Binder design against a Streptomyces anti-sigma factor antagonist

The target is an anti-sigma factor antagonist from Streptomyces, or possibly one domain of it: MCVASVARVAIRPRTYGGRTGEEEPRVQEPQDSEDGSERITVDAQGSVTVVRPYGEMDIVRAPAFRQALHDALTTEPRPTSVVVDLHHLAFCDSSGLNALLTARILAAEAGQDLRLAGPRRQFLRLLEMTGASDLFPIDQAPPF

The starting minibinder is: SEEELAKEFQEFAAEIFKFVYDNPEHRKLFMKHLGMTAKELAIFYNASKSGDPEERQIAKIFLGKNAKAVKDFFEEVLRLEAQ

Computed backbone of the complex, before any changes:
């Protein structure tokens, strides 16, 4: 029996009970304590803007992060580069990664450079696990 | 083939993560085979059931990238359940 057939048997709904396709409540992710700052700062010098999220990025904070990235890319005069300084970001989930992936598309459409700086181990592992390591230029530190 | 497995796992990503997450023994085995923490598993489980298709794609890519380990997980589950 090949593994594809095995996986289909193991995951078929005879044991599921629930319906797929509806939005289900998210499970609470196990939490690690880190620096308690919940802010996102945005600083511009010349043609470069640096966006700095602090603390943990989750589904509650991801909309603000998405908006900060969007504003950094679109506020006139538009920067040639936006750098996301991840040094202070202790945790990032898929909603935070999704915000960055969306910003990458927006930047590419406008001919802007979107870079990451100083990602911590948790974020680097998230990029590796999702195959996204090659999607972002990664610098050691922000330019400022 | 490994390519066909990856496509299959991606196609059924939500079903696979539900199969894994709803059973504590499956969670333990999956984490072992994938070399991941409980917090990491929760990230991909939540992504797999997101209302946002771009976020669901994150979970699909993960399974495709790790198709060999996912295969090994399923093989062990079936072996243990055959006892």
């Amino acid at each position: 029996m090949c593994v594809a057939s095995v996986a289909r048997v193991a995951i078929r709904p005879r044991t599921y009970g629930g319906r797929t396709g509806e939005e289900e409540p998210r499970v609470q992710e196990p939490q690690d304590s880190e620096d308690g700052s919940e802010r996102i700062t945005v600083d511009a010098q010349g043609s470069v803007t640096v966006v700095r999220p602090y603390g943990e990025m989750d589904i509650v904070r991801a909309p603000a992060f998405r908006q900060a990235l969007h504003d950094a890319l679109t506020t006139e005069p538009r920067p040639t580069s936006v750098v996301v300084d991840l040094h202070h970001l202790a945790f990032c989930d898929s909603s935070g990664l999704n915000a960055l992936l969306t910003a990458r598309i927006l930047a590419a459409e406008a001919g802007q450079d979107l870079r990451l700086a100083g990602p911590r181990r948790q974020f680097l592992r998230l990029l590796e696990m999702t195959g996204a390591s090659d999607l972002f230029p990664i610098d050691q530190a922000p330019p400022f | 083939s490994e390519e066909e497995l990856a496509k299959e796992f991606q196609e059924f990503a939500a079903e696979i993560f539900k199969f894994v997450y709803d059973n504590p023994e499956h969670r333990k085995l999956f984490m072992k085979h994938l070399g991941m923490t409980a917090k990491e598993l929760a990230i991909f489980y939540n992504a797999s059931k997101s209302g946002d298709p771009e976020e669901r794609q994150i979970a699909k890519i993960f399974l495709g990238k790790n198709a060999k380990a996912v295969k090994d997980f399923f093989e062990e589950v079936l072996r243990l359940e055959a006892q």

Every structure and outcome here is computed, and none has been checked by measurement.

Round 1 makes the swap E54V in the starting design, our first template. Honestly, this mutant looks like a step backward in predicted binding. In binder helix 4, the glutamate only grazes target N98, whereas valine rests against it. Elsewhere, binder E8 and K39 stop packing against target R8 and P30, and binder E55 loses its hydrogen bond to the target's S95 backbone. These losses may outweigh the local gain.

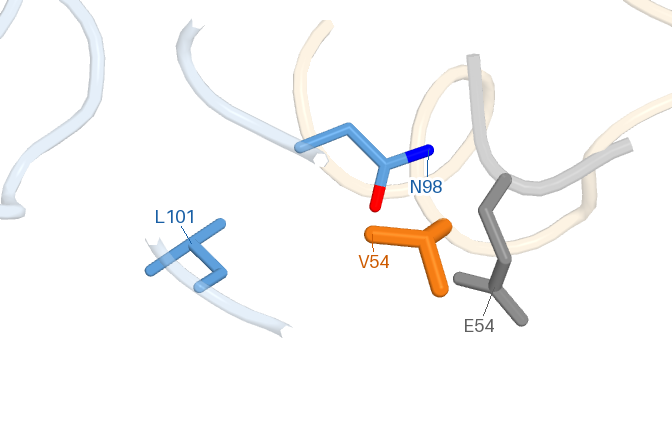
E54V near target N98 and L101, with the old side chain gray, the new one orange and target residues blue. Here and below, any dashes link polar atoms that lie close in one sampled model; the text goes by what most predictions agree on, which may be fewer bonds.

Once A42K is introduced in round 2, the predicted interaction weakens. The alanine in binder helix 3 lightly brushes target loop residues V27 and E29, while lysine finds no stable partner, despite the acidic E29 nearby. Binder F19, Y21 and K39 also lose their packing with target I11, V27 and P30, respectively. A long side chain may crowd this loop.

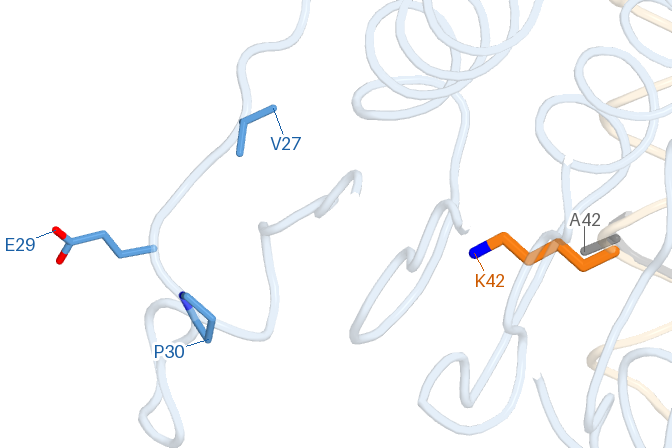
A42K with target V27, E29 and P30.

In round 3, E54V+L78E is predicted to bind less well than the template. V54 again meets target N98. In helix 4, L78 lies against target V6, which glutamate hardly reaches, and a charged group is a poor partner for valine. Binder E8 shifts from target R8 to A4, while binder L5 and M36 lose target A4 and M129. Since E54V also does worse alone, the cost of L78E is uncertain.

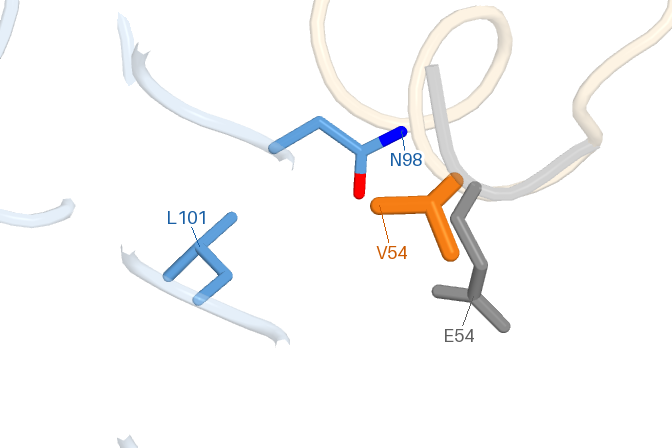
E54V, from the pair E54V+L78E, with target N98 and L101.

Round 4 tries L5I, which looks like a wash in the predictions, so the template stays. Leucine in binder helix 1 covers target V3 and A4; isoleucine keeps only V3, and binder E75 slips off V3. This patch seems to tolerate a differently branched hydrophobic side chain.

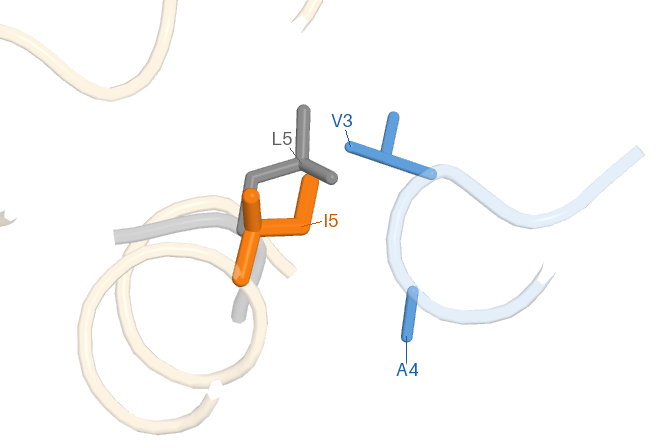
L5I with target V3 and A4.

With E54V+I61T in round 5, the modelled interaction weakens. V54 packs against target N98, and position 61 in helix 4 only skims target T130, whether it is isoleucine or the more polar threonine. Binder K39 gains a salt bridge to target E56, but binder E55 loses its packing with target S94 and its bond to the S95 backbone. That bond also goes with E54V alone, so we cannot single out the threonine.

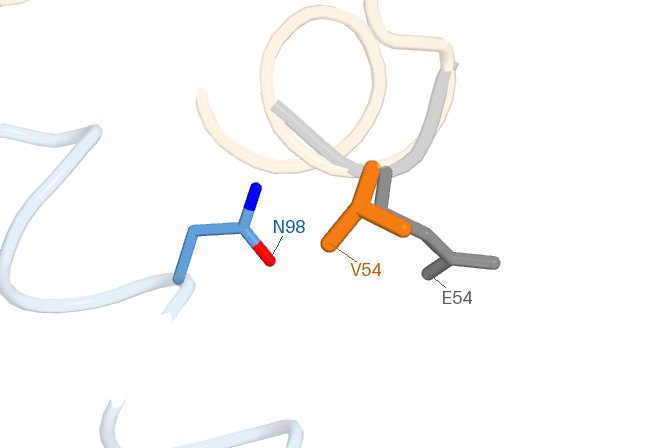
E54V, from the pair E54V+I61T, with target N98.

Round 6 tests F9L+I43L, predicted to be a far worse binder than the template. Originally, F9 in helix 1 touches target A7, and I43 in helix 3 sits against target F91, D93 and S94. The variant has no reliable placement on the target. Both swaps keep hydrophobic character, which suggests that size or shape matters at one site or both.

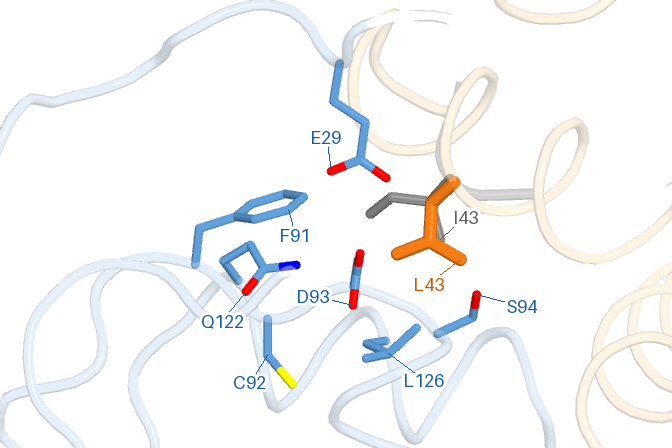
I43L with target E29, F91, C92, D93, S94, Q122 and L126.

In round 7, N46L looks like a large step backward in predicted binding. N46, in binder helix 3, leans on target R26 and hydrogen-bonds to the backbone of V27. With leucine, no trustworthy complex emerges. Leucine is similar in size but its side chain cannot form hydrogen bonds, so the amide probably helps hold this target loop.

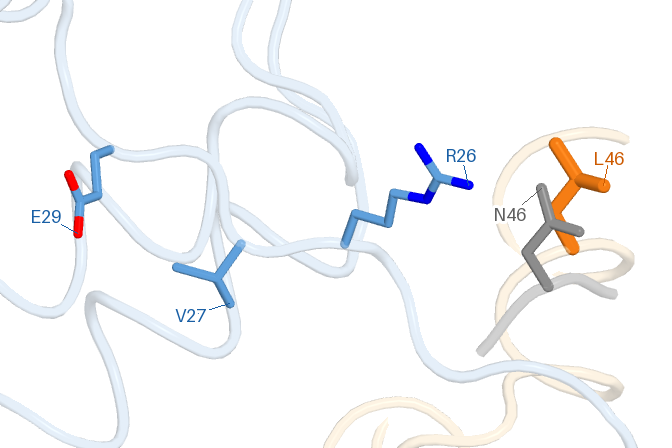
N46L with target R26, V27 and E29.

Once D52Q is introduced in round 8, the computed interaction weakens. D52, in the binder loop before helix 4, hydrogen-bonds to target N98; the longer, neutral glutamine merely grazes N98 and R66. Farther away, binder L5, E8 and E15 lose packing with target A4, R8 and I11. With changes so scattered, the missing bond need not be the cause.

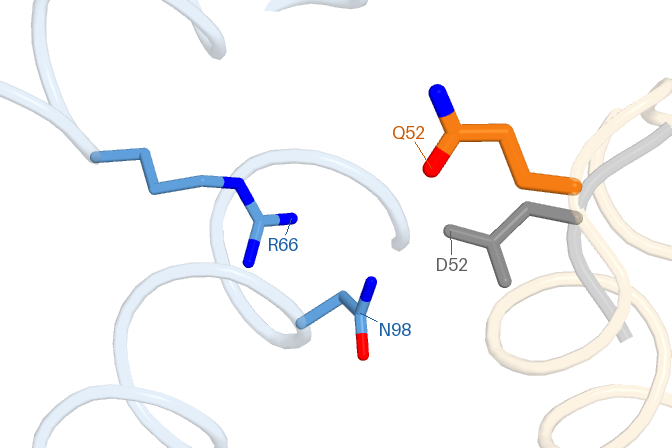
D52Q with target R66 and N98.

Round 9 brings E55D, predicted to bind far less well than the template. E55, in helix 4, forms a salt bridge with target R26, packs against S94 and S95, and hydrogen-bonds to S94 and the S95 backbone. Aspartate trades all this for a hydrogen bond to target N98. The binder shifts, Y21 and K39 leave target V27 and P30, and N46 loses its bond to the V27 backbone. The charge is unchanged, so the shorter reach is the likely problem.

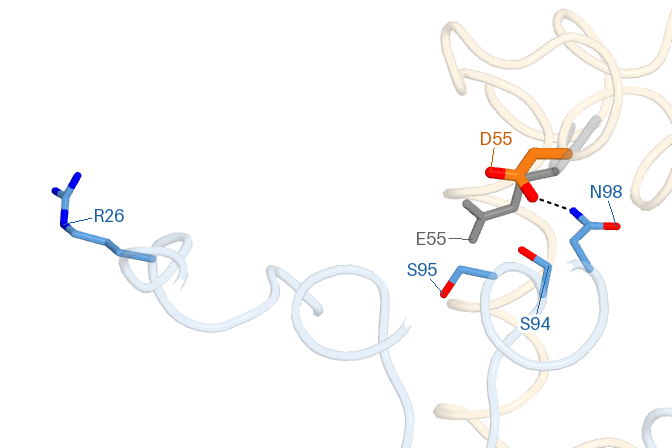
E55D with target R26, S94, S95 and N98.

Round 10 combines A47L+F62Y, and the prediction is a large step backward. In the template, A47 of helix 3 just brushes target R26 and S94, while F62 of helix 4 rests on target M129. The variant cannot be placed with confidence. Leucine may need too much room, or tyrosine's hydroxyl may suit the methionine patch poorly; the pair does not tell us which.

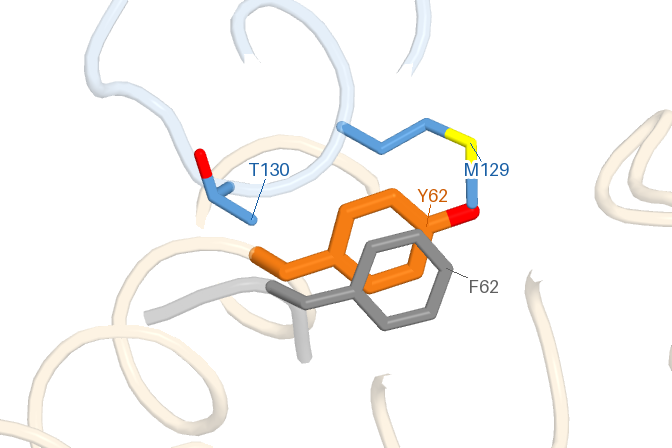
F62Y with target M129 and T130.

Once I58M is introduced in round 11, the predicted interaction strengthens greatly, and this variant becomes the template. I58, in helix 4, packs against target S94, L97, N98, L101 and T130. Methionine keeps these except L101, while binder E8, I43 and E75 lose packing with target R8, S94 and V3. The contacts therefore do not explain the gain. Perhaps the flexible, unbranched side chain settles more comfortably between the target's helices.

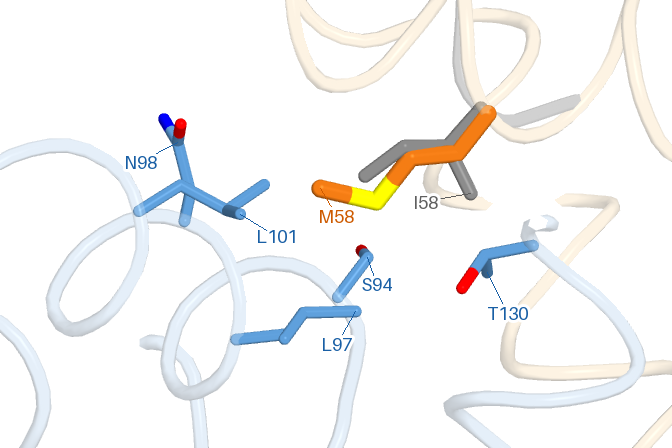
I58M, shown in overlay, with target S94, L97, N98, L101 and T130.

In round 12, K18E+K39L is predicted to be a much poorer binder than the new template. There, K18 in helix 1 has no lasting target contact, and K39 in helix 3 lies against target F91. The variant yields no dependable complex. Removing both positive charges and adding a negative one may be unfavorable near the target's acidic loop residues, but neither swap is tested alone.

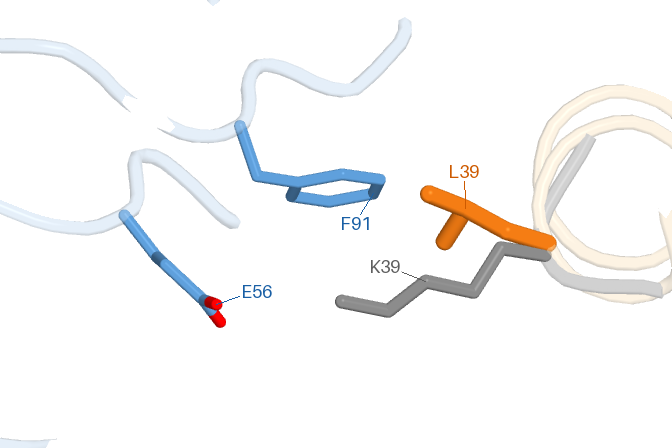
K39L, shown in overlay, with target E56 and F91.

Round 13 tries D22N, which looks like a step backward in the model. Neither aspartate nor asparagine at this helix 1 position holds a contact with the target, so the interface offers no explanation. The lost charge might matter within the binder itself.

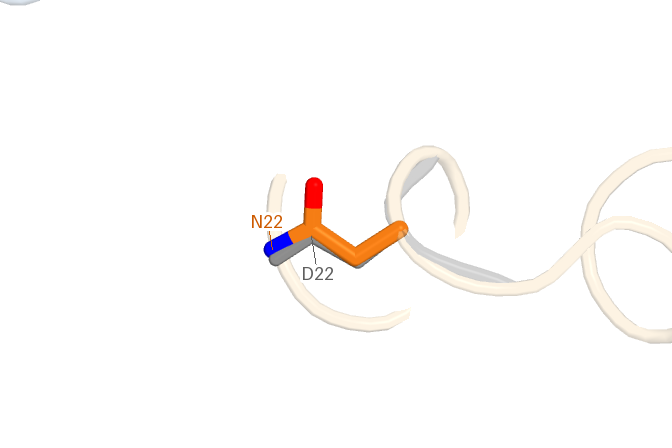
D22N, shown in overlay, with no target residue close enough to be drawn.

When E55D is introduced in round 14, now alongside M58, the predicted interaction weakens sharply. In this template, E55 hydrogen-bonds to target S94 and packs against S94, S95 and N98. With aspartate, no credible binding arrangement is found. Getting the same answer in both backgrounds supports the idea that glutamate's length matters.

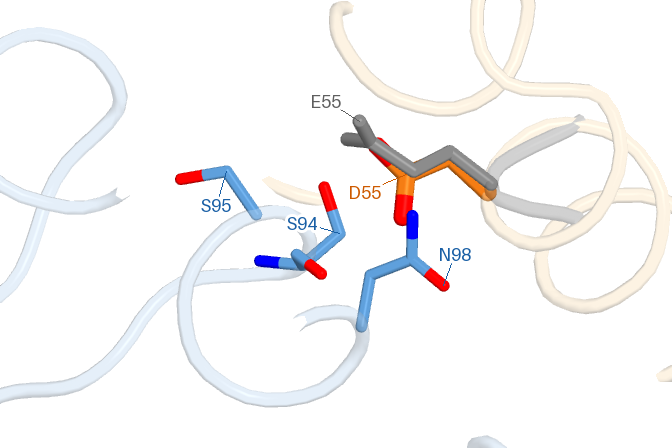
E55D, shown in overlay, with target S94, S95 and N98.

Round 15 tests D52N+E54V, which is predicted to bind better than the template and replaces it. N52 gives up the hydrogen bond to target N98 and only grazes that residue, while V54 packs against it. The bond is evidently dispensable here. Both swaps remove negative charge, which may help, but neither can take the credit alone. E54V does worse in the starting design, so its effect may depend on N52, M58 or both.

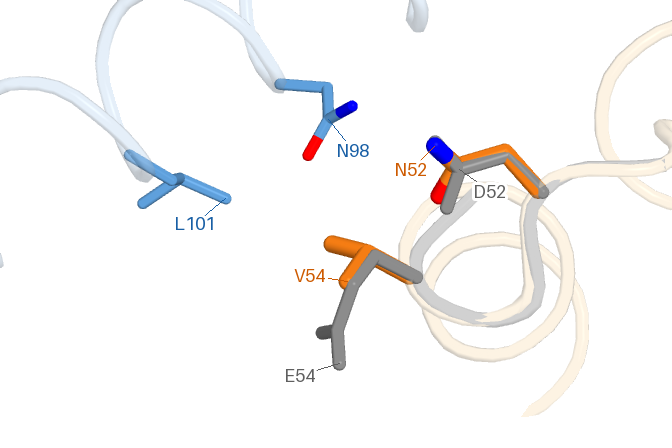
D52N+E54V, shown in overlay, with target N98 and L101.

In round 16, F19W honestly looks like a wash for predicted binding, and the template keeps F19. Phenylalanine in helix 1 covers target A10 and I11, whereas tryptophan keeps only A10. This nonpolar surface appears to accept a larger ring without rewarding it.

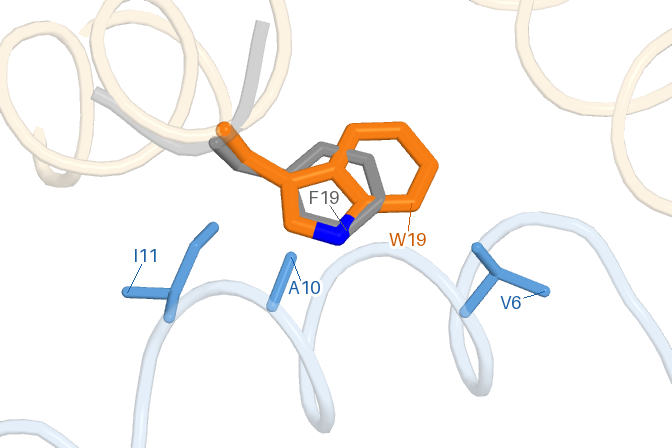
F19W with target V6, A10 and I11.

Once A42G+Y45L is introduced in round 17, the modelled interaction becomes far weaker. Both positions lie in helix 3: A42 now rests on target E29, and Y45 packs against target V27 and hydrogen-bonds to E24. The variant has no convincing placement. Glycine removes the methyl group and can loosen a helix, while leucine lacks tyrosine's ring and hydroxyl, so either could be responsible.

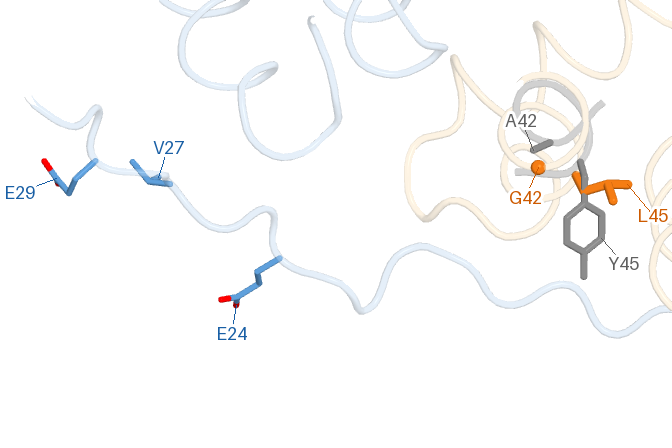
A42G+Y45L with target E24, V27 and E29.

In round 18, Y45V+K65Y is predicted to bind far less well than the template. Valine cannot supply Y45's bond to target E24 and offers less surface to V27. K65, in helix 4, only skims target E128, M129 and G131, and tyrosine replaces its charge with a bulky ring. Again no reliable complex forms. Losing Y45 is common to this round and the previous one, which makes it a suspect, though it is never changed alone.

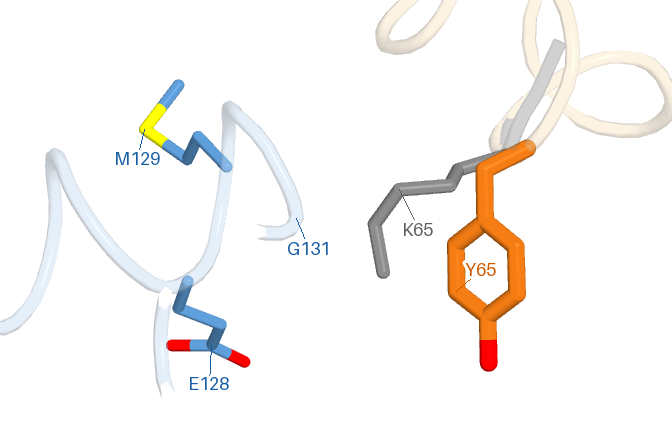
K65Y, shown in overlay, with target E128, M129 and G131.

Round 19 tries I16E, a large step backward in predicted binding. I16, in helix 1, packs against target I11, and with glutamate the model finds no confident fit. A charge in this hydrophobic patch is probably costly, and it may disturb the binder's own packing too.

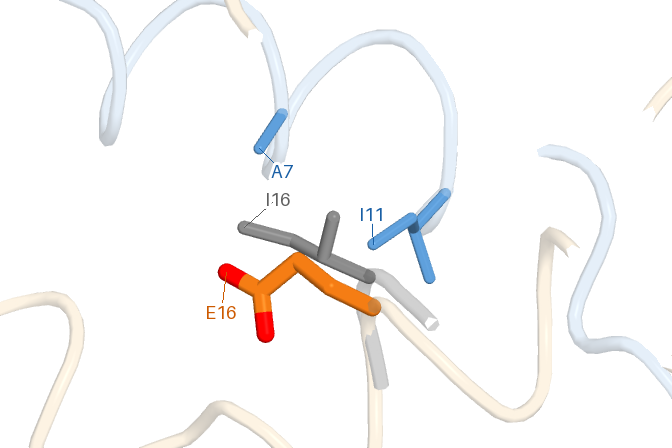
I16E with target A7 and I11.

The best design overall carries D52N+E54V+I58M. It is predicted to bind far better than the start, and its interface is modelled with confidence: SEEELAKEFQEFAAEIFKFVYDNPEHRKLFMKHLGMTAKELAIFYNASKSGNPVERQMAKIFLGKNAKAVKDFFEEVLRLEAQ

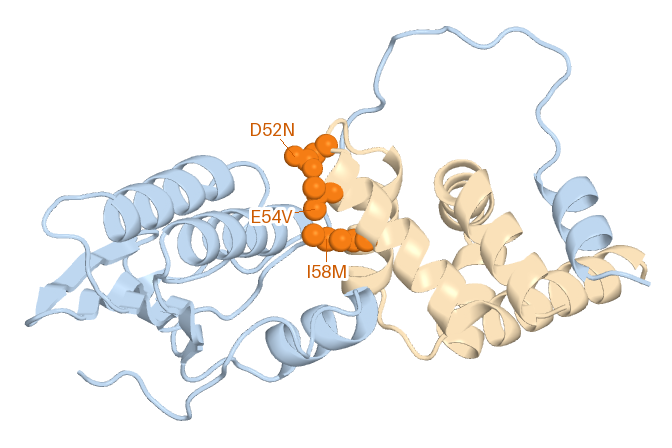
The whole final complex, with the target pale blue, the binder pale orange and side chains that differ from the start as orange spheres.

What does this target want? Along its N-terminal helix, from V3 to I11, the predictions favor a hydrophobic binder face, supplied by L5, F12, I16, F19, F74 and L78. Isoleucine at 5 and tryptophan at 19 are tolerated, but glutamate at 16 should be avoided. Along the target loop from E24 to E29, they favor the hydrogen-bonding amide of binder N46, alanine over lysine at 42 and, less certainly, tyrosine at 45.

Around target S94 to N98, the predictions favor glutamate at binder position 55, with aspartate clearly disfavored, and methionine at 58, the only swap to improve the design by itself. Alongside M58, they favor N52 and V54 as a pair. Binder K39 and I43 against target F91, F44 and F62 against M129, and the salt bridge from binder E40 to target R125 complete the core of the modelled interface, although none is tested alone. Above all, the predictions favor keeping the reach and hydrogen bonding of N46 and E55, where even modest swaps carry a large computed cost.